Interviewer: Which surface does this antibody Fv cover on its target, the ATP synthase epsilon chain from Candidatus Pelagibacterales?

The target reads: MEDNFKLEIISPEKIIFSDDCTMVTLPSYEGDMSLLKHHISIITFLRPGIIKIQKNNGNFEEFLVQDGTVEYFNDSLVVLSSSVINIKNVLKEFLDNLNKDTQNRLMDKDISDHDRYTLNHKLEVIKEIRV

The starting binder reads: VH: EVQLVQSGPELKKPGASVKVSCKASGYLFAFFPINWVRQAPGQGLEWMGWIRARYSELTYADDFKGRFVFSLDTSVSTAYLQISSLKAEDTAVYYCERFGPLGNWGQGTLVTVSS VL: DIQVTQSPSSLSASVGDRVTITCITSTDISISLNWYQQKPGKVPKLLISGASILQPGVPSRFSGSGSGTDFTLTISSLQPEDVATYYCLQIYNSTFTFGQGTKVEIK

Co-folded model of the target and the binder:
Amino acid sequence: MEDNFKLEIISPEKIIFSDDCTMVTLPSYEGDMSLLKHHISIITFLRPGIIKIQKNNGNFEEFLVQDGTVEYFNDSLVVLSSSVINIKNVLKEFLDNLNKDTQNRLMDKDISDHDRYTLNHKLEVIKEIRV
Amino acid sequence: EVQLVQSGPELKKPGASVKVSCKASGYLFAFFPINWVRQAPGQGLEWMGWIRARYSELTYADDFKGRFVFSLDTSVSTAYLQISSLKAEDTAVYYCERFGPLGNWGQGTLVTVSS
Amino acid sequence: DIQVTQSPSSLSASVGDRVTITCITSTDISISLNWYQQKPGKVPKLLISGASILQPGVPSRFSGSGSGTDFTLTISSLQPEDVATYYCLQIYNSTFTFGQGTKVEIK
């Protein structure tokens, strides 16, 4: 109980998620980052991947994100994202379009090593989602 | 579509006050911070601070603590910057910017302070 | 608070040249740095977030790298439409700091 903190995941259009959580794992650019209560204050960024949530009631939820700005202050975690969807609501058409777009970007010969790494990671995430 | 539309240019005398507005549309206004950014003529960008209604967030950069006041009216999705006791050095373009993915800037408001 | 030193303050290069712009922070800010482009007479535009994340619609000749205290914006092949002033912004905590800007011109 005393180890919970508030998580809100917000898109420009709507509140995607708002609940108390005991742990949240974020797809950070420095690797997956697990947050618990009393984590230090930070602003950072998400790579494409899955936010994994352990809710205060013991249930789990997962969200597919393409981007995000993460804010953790005063035991409140806020994720601002332009592309976020609950995994249970992901459609095959959405994944197929993501896969096609990602592979097209990998065809660009001017792409940096970092972008190539990120895009390859995105493909691995897409392959692991089954609808 | 996300839009930030700022109020028009202002011409003021030293000692007066001005209130710049930034009307937002196309997103959940209360949940995304608004940054205020100043650019004096021929100069670089200066971060002034930010404000967000959700979580009651308000931060001023050190150089902007005092005469600069941020406020919000969430009923009309509008952020405000008020500058009191205007000085010639306050002459600048003032931008609002929605913080978050994709970033969105207002068109800027020129405030001119001259005798 | 966190100081940001951006260099060079200006540069002039030919079309097709590789251009690099650097920002150095006074403390470790992880990847919490954005790059902005401001073309003459225009409002600033977010180019790169989180040190290296290219924004949608930004040409692939732009790239960002770095973490900790040293950050670089690279234009692999300068184009005429890239004439602008470029700014980094550190966003590590609740207070932000712009670099002083780098004016890029075509000679």

Designer: Mostly a face of beta strands bearing hydrophobic I10, I43, F45 and L80, bordered by acidic E8 and E71 and by loops carrying P12, Y29 and E30. Target residues have no prefix, H: and L: mark the binder's heavy and light chains, and numbering is sequential along each chain. All structures and outcomes here come from computed models of the interface, not measurements.

Interviewer: Taking that binder as the parent sequence, what do H:L28->Q and L:I91->D do?

Designer: They are predicted to be severely damaging, leaving no reliable binding pose. In the parent, H:L28 lies against E13 and K14 and shares a backbone hydrogen bond with P12, while L:I91 touches F45. Burying a charge beside that ring is a plausible cost, but the swaps aren't separated.

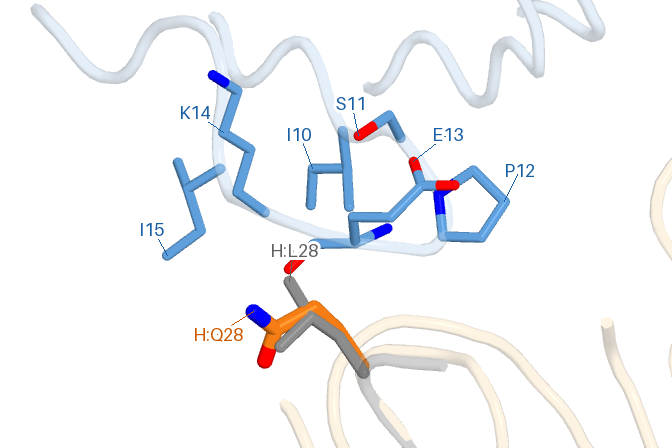
H:L28->Q is overlaid on the parent pose near P12, E13 and K14, with the old side chain gray, the new one orange and target residues blue. Each close-up shows one of several predicted models, with close polar atoms joined by dashes; only those that persist from model to model count as bonds in the text.

Interviewer: What about H:G100->M with H:P101->V, both in CDR-H3?

Designer: This pair is predicted to be tolerated, with no real change, so the parent stays. Where glycine hardly reaches the target, methionine contacts I43, T69, E71 and L80 and makes a backbone hydrogen bond to T69. However, H:V101 keeps only L80 of proline's L80 and S81, and H:F99 leaves T69. Gains and losses may cancel.

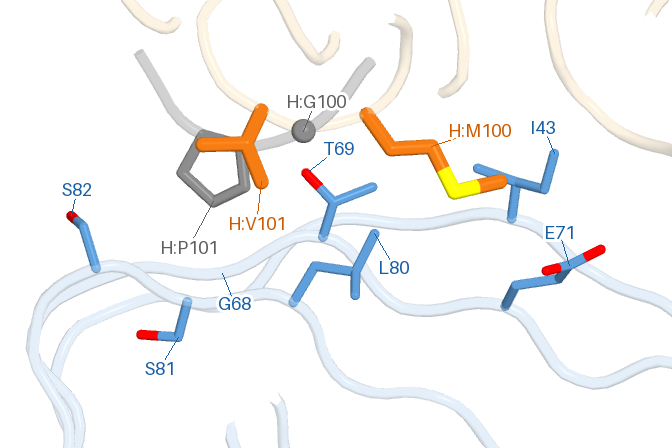
H:G100->M and H:P101->V are shown with I43, T69, E71 and L80.

Interviewer: And H:F32->L with L:S30->R?

Designer: The mutant is predicted to destabilize the complex greatly, and no convincing pose emerges. H:F32 normally nestles among I10, S11, P12 and L80, a space leucine may underfill. L:S30 hydrogen-bonds to E30; arginine could suit that acid, but its own effect is hidden in the pair.

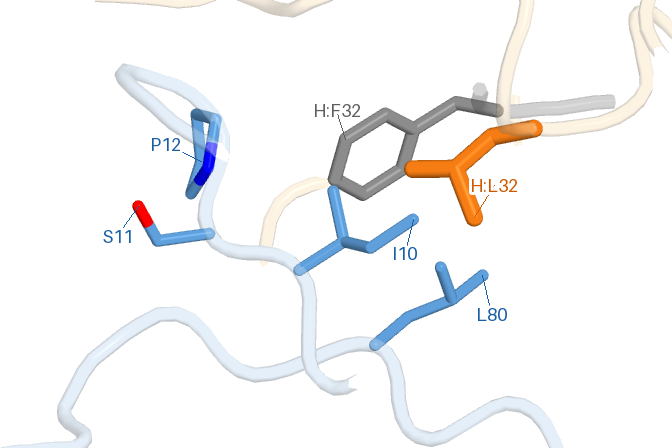
H:F32->L is placed on the parent pose among I10, S11, P12 and L80.

Interviewer: How do L:G50->M and L:I91->Y fare?

Designer: They are predicted to be very damaging, with no dependable placement of the binder. Both original residues sit by F45, glycine just grazing it and isoleucine resting on it. Two larger side chains may crowd that ring.

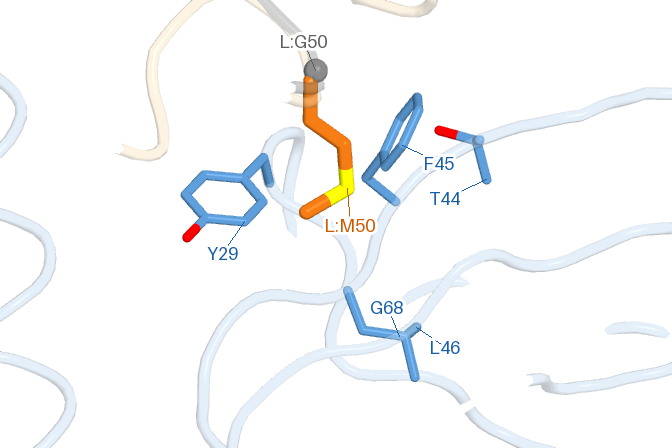
L:G50->M is superimposed on the parent pose beside Y29, T44 and F45.

Interviewer: Suppose the swaps are H:R52->Y and L:S30->A.

Designer: That is predicted to destabilize the complex severely, and the pose becomes uncertain. Tyrosine cannot reproduce the H:R52 salt bridge with E71, and alanine lacks the hydroxyl that L:S30 offers E30. Either loss could matter.

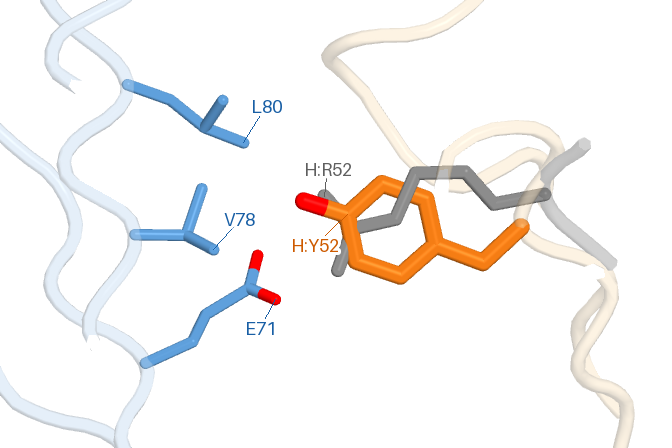
H:R52->Y is set on the parent pose near E71, V78 and L80.

Interviewer: What happens with H:F99->L and L:I53->L?

Designer: They are predicted to be highly damaging, yielding no trustworthy pose. H:F99 ordinarily meets T69, and L:I53 lies against Y29 and F45. Both replacements are hydrophobic too, so shape may be the issue, though these contacts don't explain so large a drop.

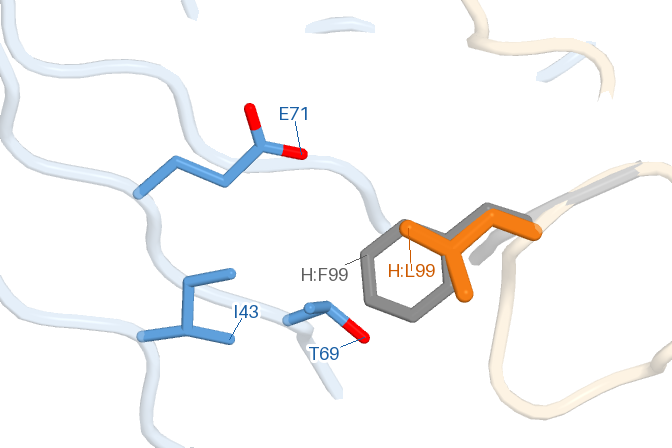
H:F99->L appears on the parent pose with I43, T69 and E71.

Interviewer: And L:I91->L with L:N93->T, in CDR-L3?

Designer: This mutant is predicted to be advantageous and becomes the parent sequence. Leucine retains the F45 contact. Threonine, like asparagine, only brushes S41 and I43, and it no longer reaches F73. L:S30 also loses its hydrogen bond to E30. Leucine may fit F45 better, but the contacts don't account for the gain.

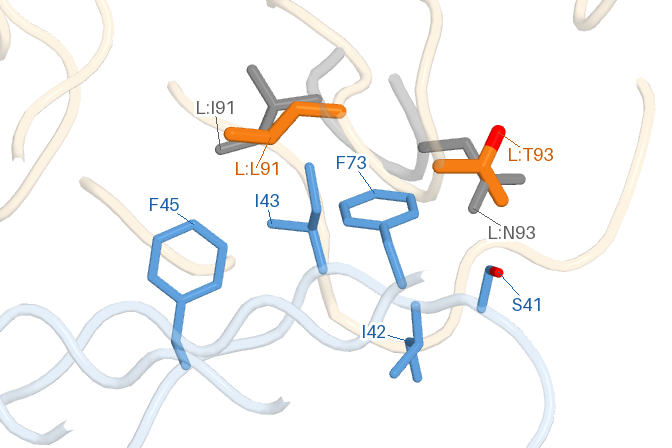
L:I91->L and L:N93->T are drawn with S41, I43, F45 and F73.

Interviewer: From that parent, what of L:S49->A and L:T93->I?

Designer: The swaps are predicted to be tolerated, about level with the parent, and aren't kept. Alanine at framework position L:49 touches F45 as serine does. Isoleucine makes firmer contact with S41, but neighboring L:Y92 comes away from I42, perhaps an even trade.

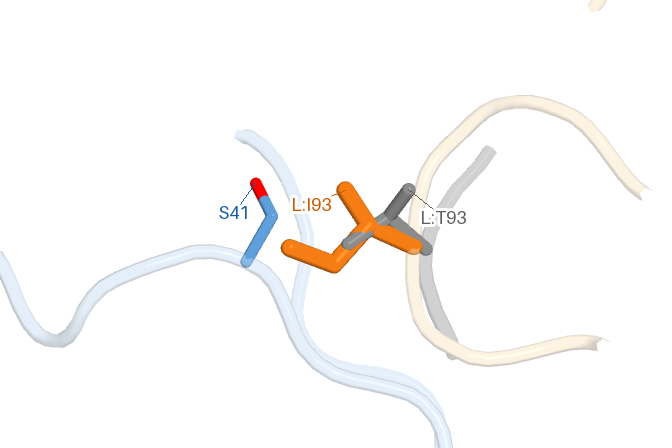
L:T93->I is shown next to S41.

Interviewer: How about H:R54->Y with L:T93->N?

Designer: Together they are predicted to destabilize the complex sharply, with no credible pose. H:R54 forms a salt bridge with E8, despite the positive K6 nearby, and tyrosine forfeits it. The other swap restores a starting residue at a lightly engaged site, so I suspect the lost bridge, without proof.

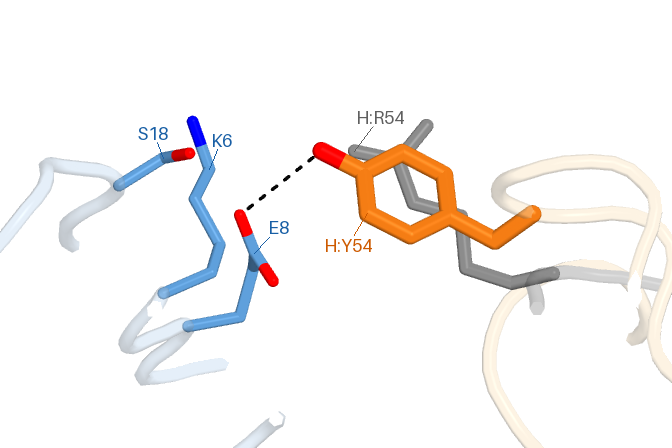
H:R54->Y is pictured near K6, E8 and S18.

Interviewer: What do H:F31->V and L:I31->V give?

Designer: A mutant predicted to be severely damaging, whose placement is unresolved. H:F31 covers I10 and I15 in the parent, and position L:31 lies by Y29. Valine shortens both side chains, possibly leaving hydrophobic surface uncovered.

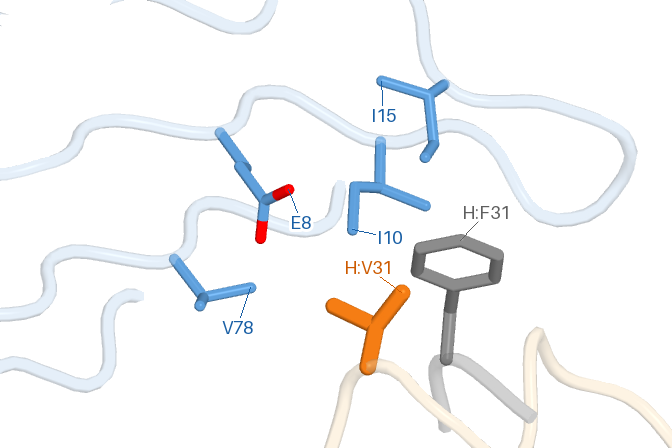
H:F31->V is pictured with E8, I10, I15 and V78.

Interviewer: And H:L28->V with L:S49->Y?

Designer: These are predicted to stabilize the complex, and both enter the parent sequence. Valine preserves the backbone hydrogen bond to P12 and the E13 contact, while H:F31 takes over K14. Tyrosine offers F45 a broader, aromatic partner than serine does. Elsewhere, H:R54 moves away from K6 and L:S52 gains a backbone hydrogen bond to H114, though L:S60 loses a hydrogen bond to D108. Neither swap can take sole credit.

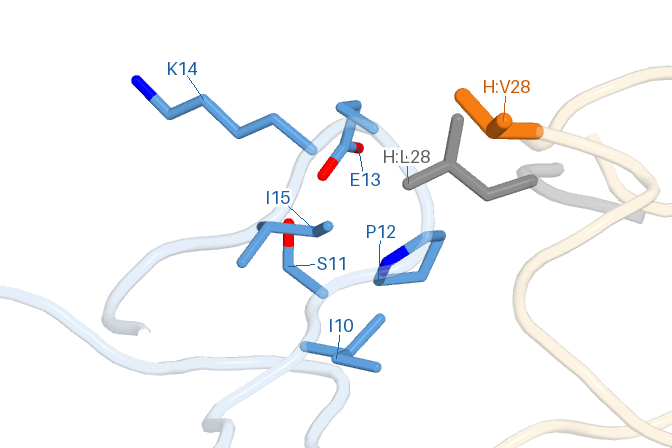
H:L28->V is displayed beside P12, E13 and K14.

Interviewer: What follows from H:Y55->T and L:L54->E?

Designer: They are predicted to be strongly damaging. H:Y55 hydrogen-bonds to E8 and lies against E8 and V78, whereas threonine makes no consistent contact. Glutamate replaces a leucine that skims D115, putting two negative charges close together. Both changes look unfavorable, and H:Y27 also loses P12.

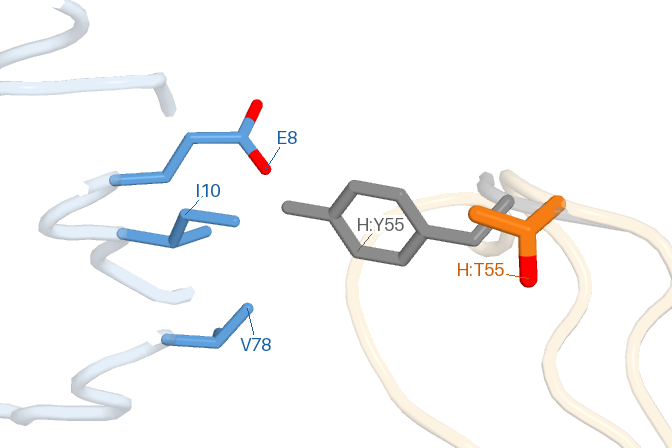
H:Y55->T is shown with E8, I10 and V78.

Interviewer: Take H:R98->V with L:G50->Y.

Designer: That combination is predicted to destabilize the complex substantially. Tyrosine adds contacts with Y29, T44 and F45, including a hydrogen bond to T44, while valine gives up arginine's faint touch on P12. But H:P101 loses D67, H:L102 loses S82, and L:S52 loses its backbone bond to H114. The added bulk may shift the binder, or the arginine may support CDR-H3.

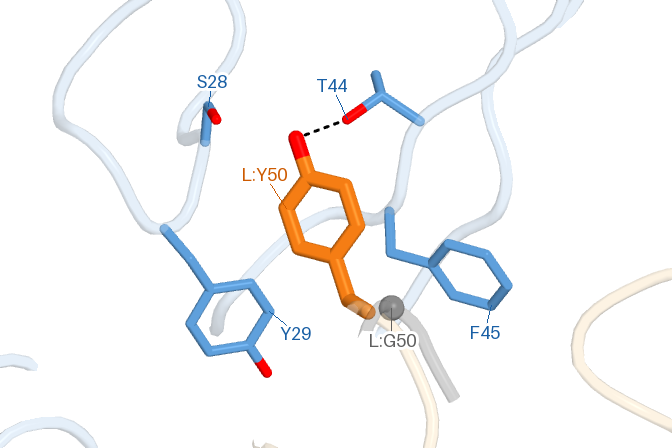
L:G50->Y is drawn among Y29, T44 and F45.

Interviewer: And H:F32->Y with L:S52->P?

Designer: This mutant is predicted to be very damaging. Tyrosine keeps phenylalanine's contacts with S11, P12 and L80, although its hydroxyl may be unwelcome there. Proline still touches H114 but, lacking both a hydroxyl and a backbone NH, loses serine's hydrogen bonds to it. Either swap could be responsible.

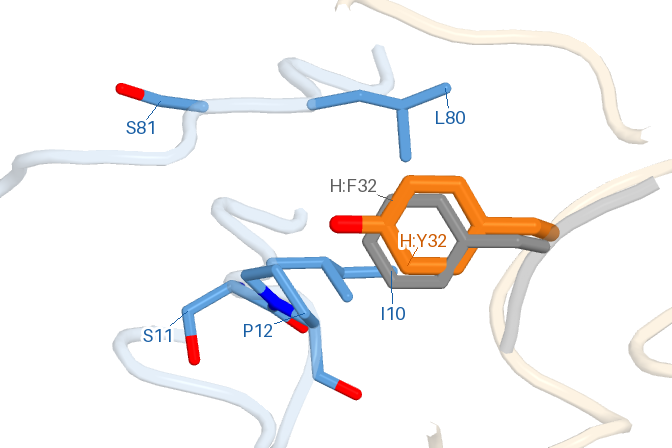
H:F32->Y is seen against S11, P12 and L80.

Interviewer: What about H:P101->L and L:Y92->R?

Designer: The pair is predicted to be advantageous and is carried forward. Leucine keeps proline's contacts with D67 and G68, trading L80 and S81 for F45 and T69. Arginine retains tyrosine's I42 contact and backbone bond with I43, then adds a salt bridge to E30 and another hydrogen bond to the I43 backbone. Fuller coverage of F45 and the new charge pairing may both contribute.

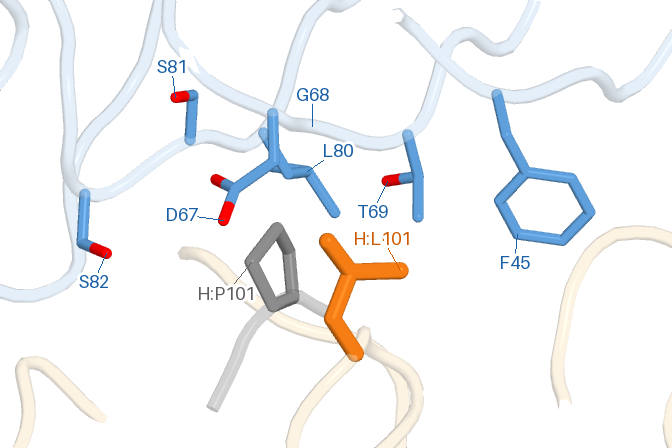
H:P101->L is shown near F45, D67, G68, T69 and L80.

Interviewer: Which design comes out best overall?

Designer: That mutant, which is predicted to stabilize the complex far more than the starting binder does, with a confidently modelled interface. It carries H:L28->V, H:P101->L, L:S49->Y, L:I91->L, L:Y92->R and L:N93->T.

Its sequence is: VH: EVQLVQSGPELKKPGASVKVSCKASGYVFAFFPINWVRQAPGQGLEWMGWIRARYSELTYADDFKGRFVFSLDTSVSTAYLQISSLKAEDTAVYYCERFGLLGNWGQGTLVTVSS VL: DIQVTQSPSSLSASVGDRVTITCITSTDISISLNWYQQKPGKVPKLLIYGASILQPGVPSRFSGSGSGTDFTLTISSLQPEDVATYYCLQLRTSTFTFGQGTKVEIK

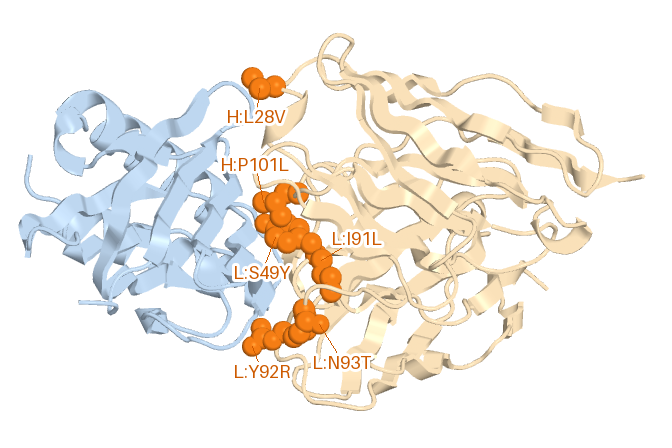
The whole final complex has the target in pale blue, the binder in pale orange and side chains that differ from the start as orange spheres.

Interviewer: So what does this target want from a binder?

Designer: The swaps come in pairs, so single positions are inferences. The predictions favor hydrophobic coverage of F45 by L:Y49, L:L91 and H:L101, with phenylalanines at H:31 for I10 and I15, H:32 for P12 and L80, and H:99 for I43 and L80. They favor arginines facing the acidic border, H:R52 at E71, H:R54 at E8 and L:R92 at E30, along with H:Y55 at E8. The backbone hydrogen bonds from H:V28 to P12 and L:R92 to I43 persist in the best model, as does the contact of L:S52 with H114.

They disfavor mutants that shrink those aromatics, remove the salt bridges, enlarge L:G50, put proline at L:52, or place an acid beside F45 or D115. Extra contacts alone don't ensure better predicted binding, so the aim is a close fit that preserves the existing anchors.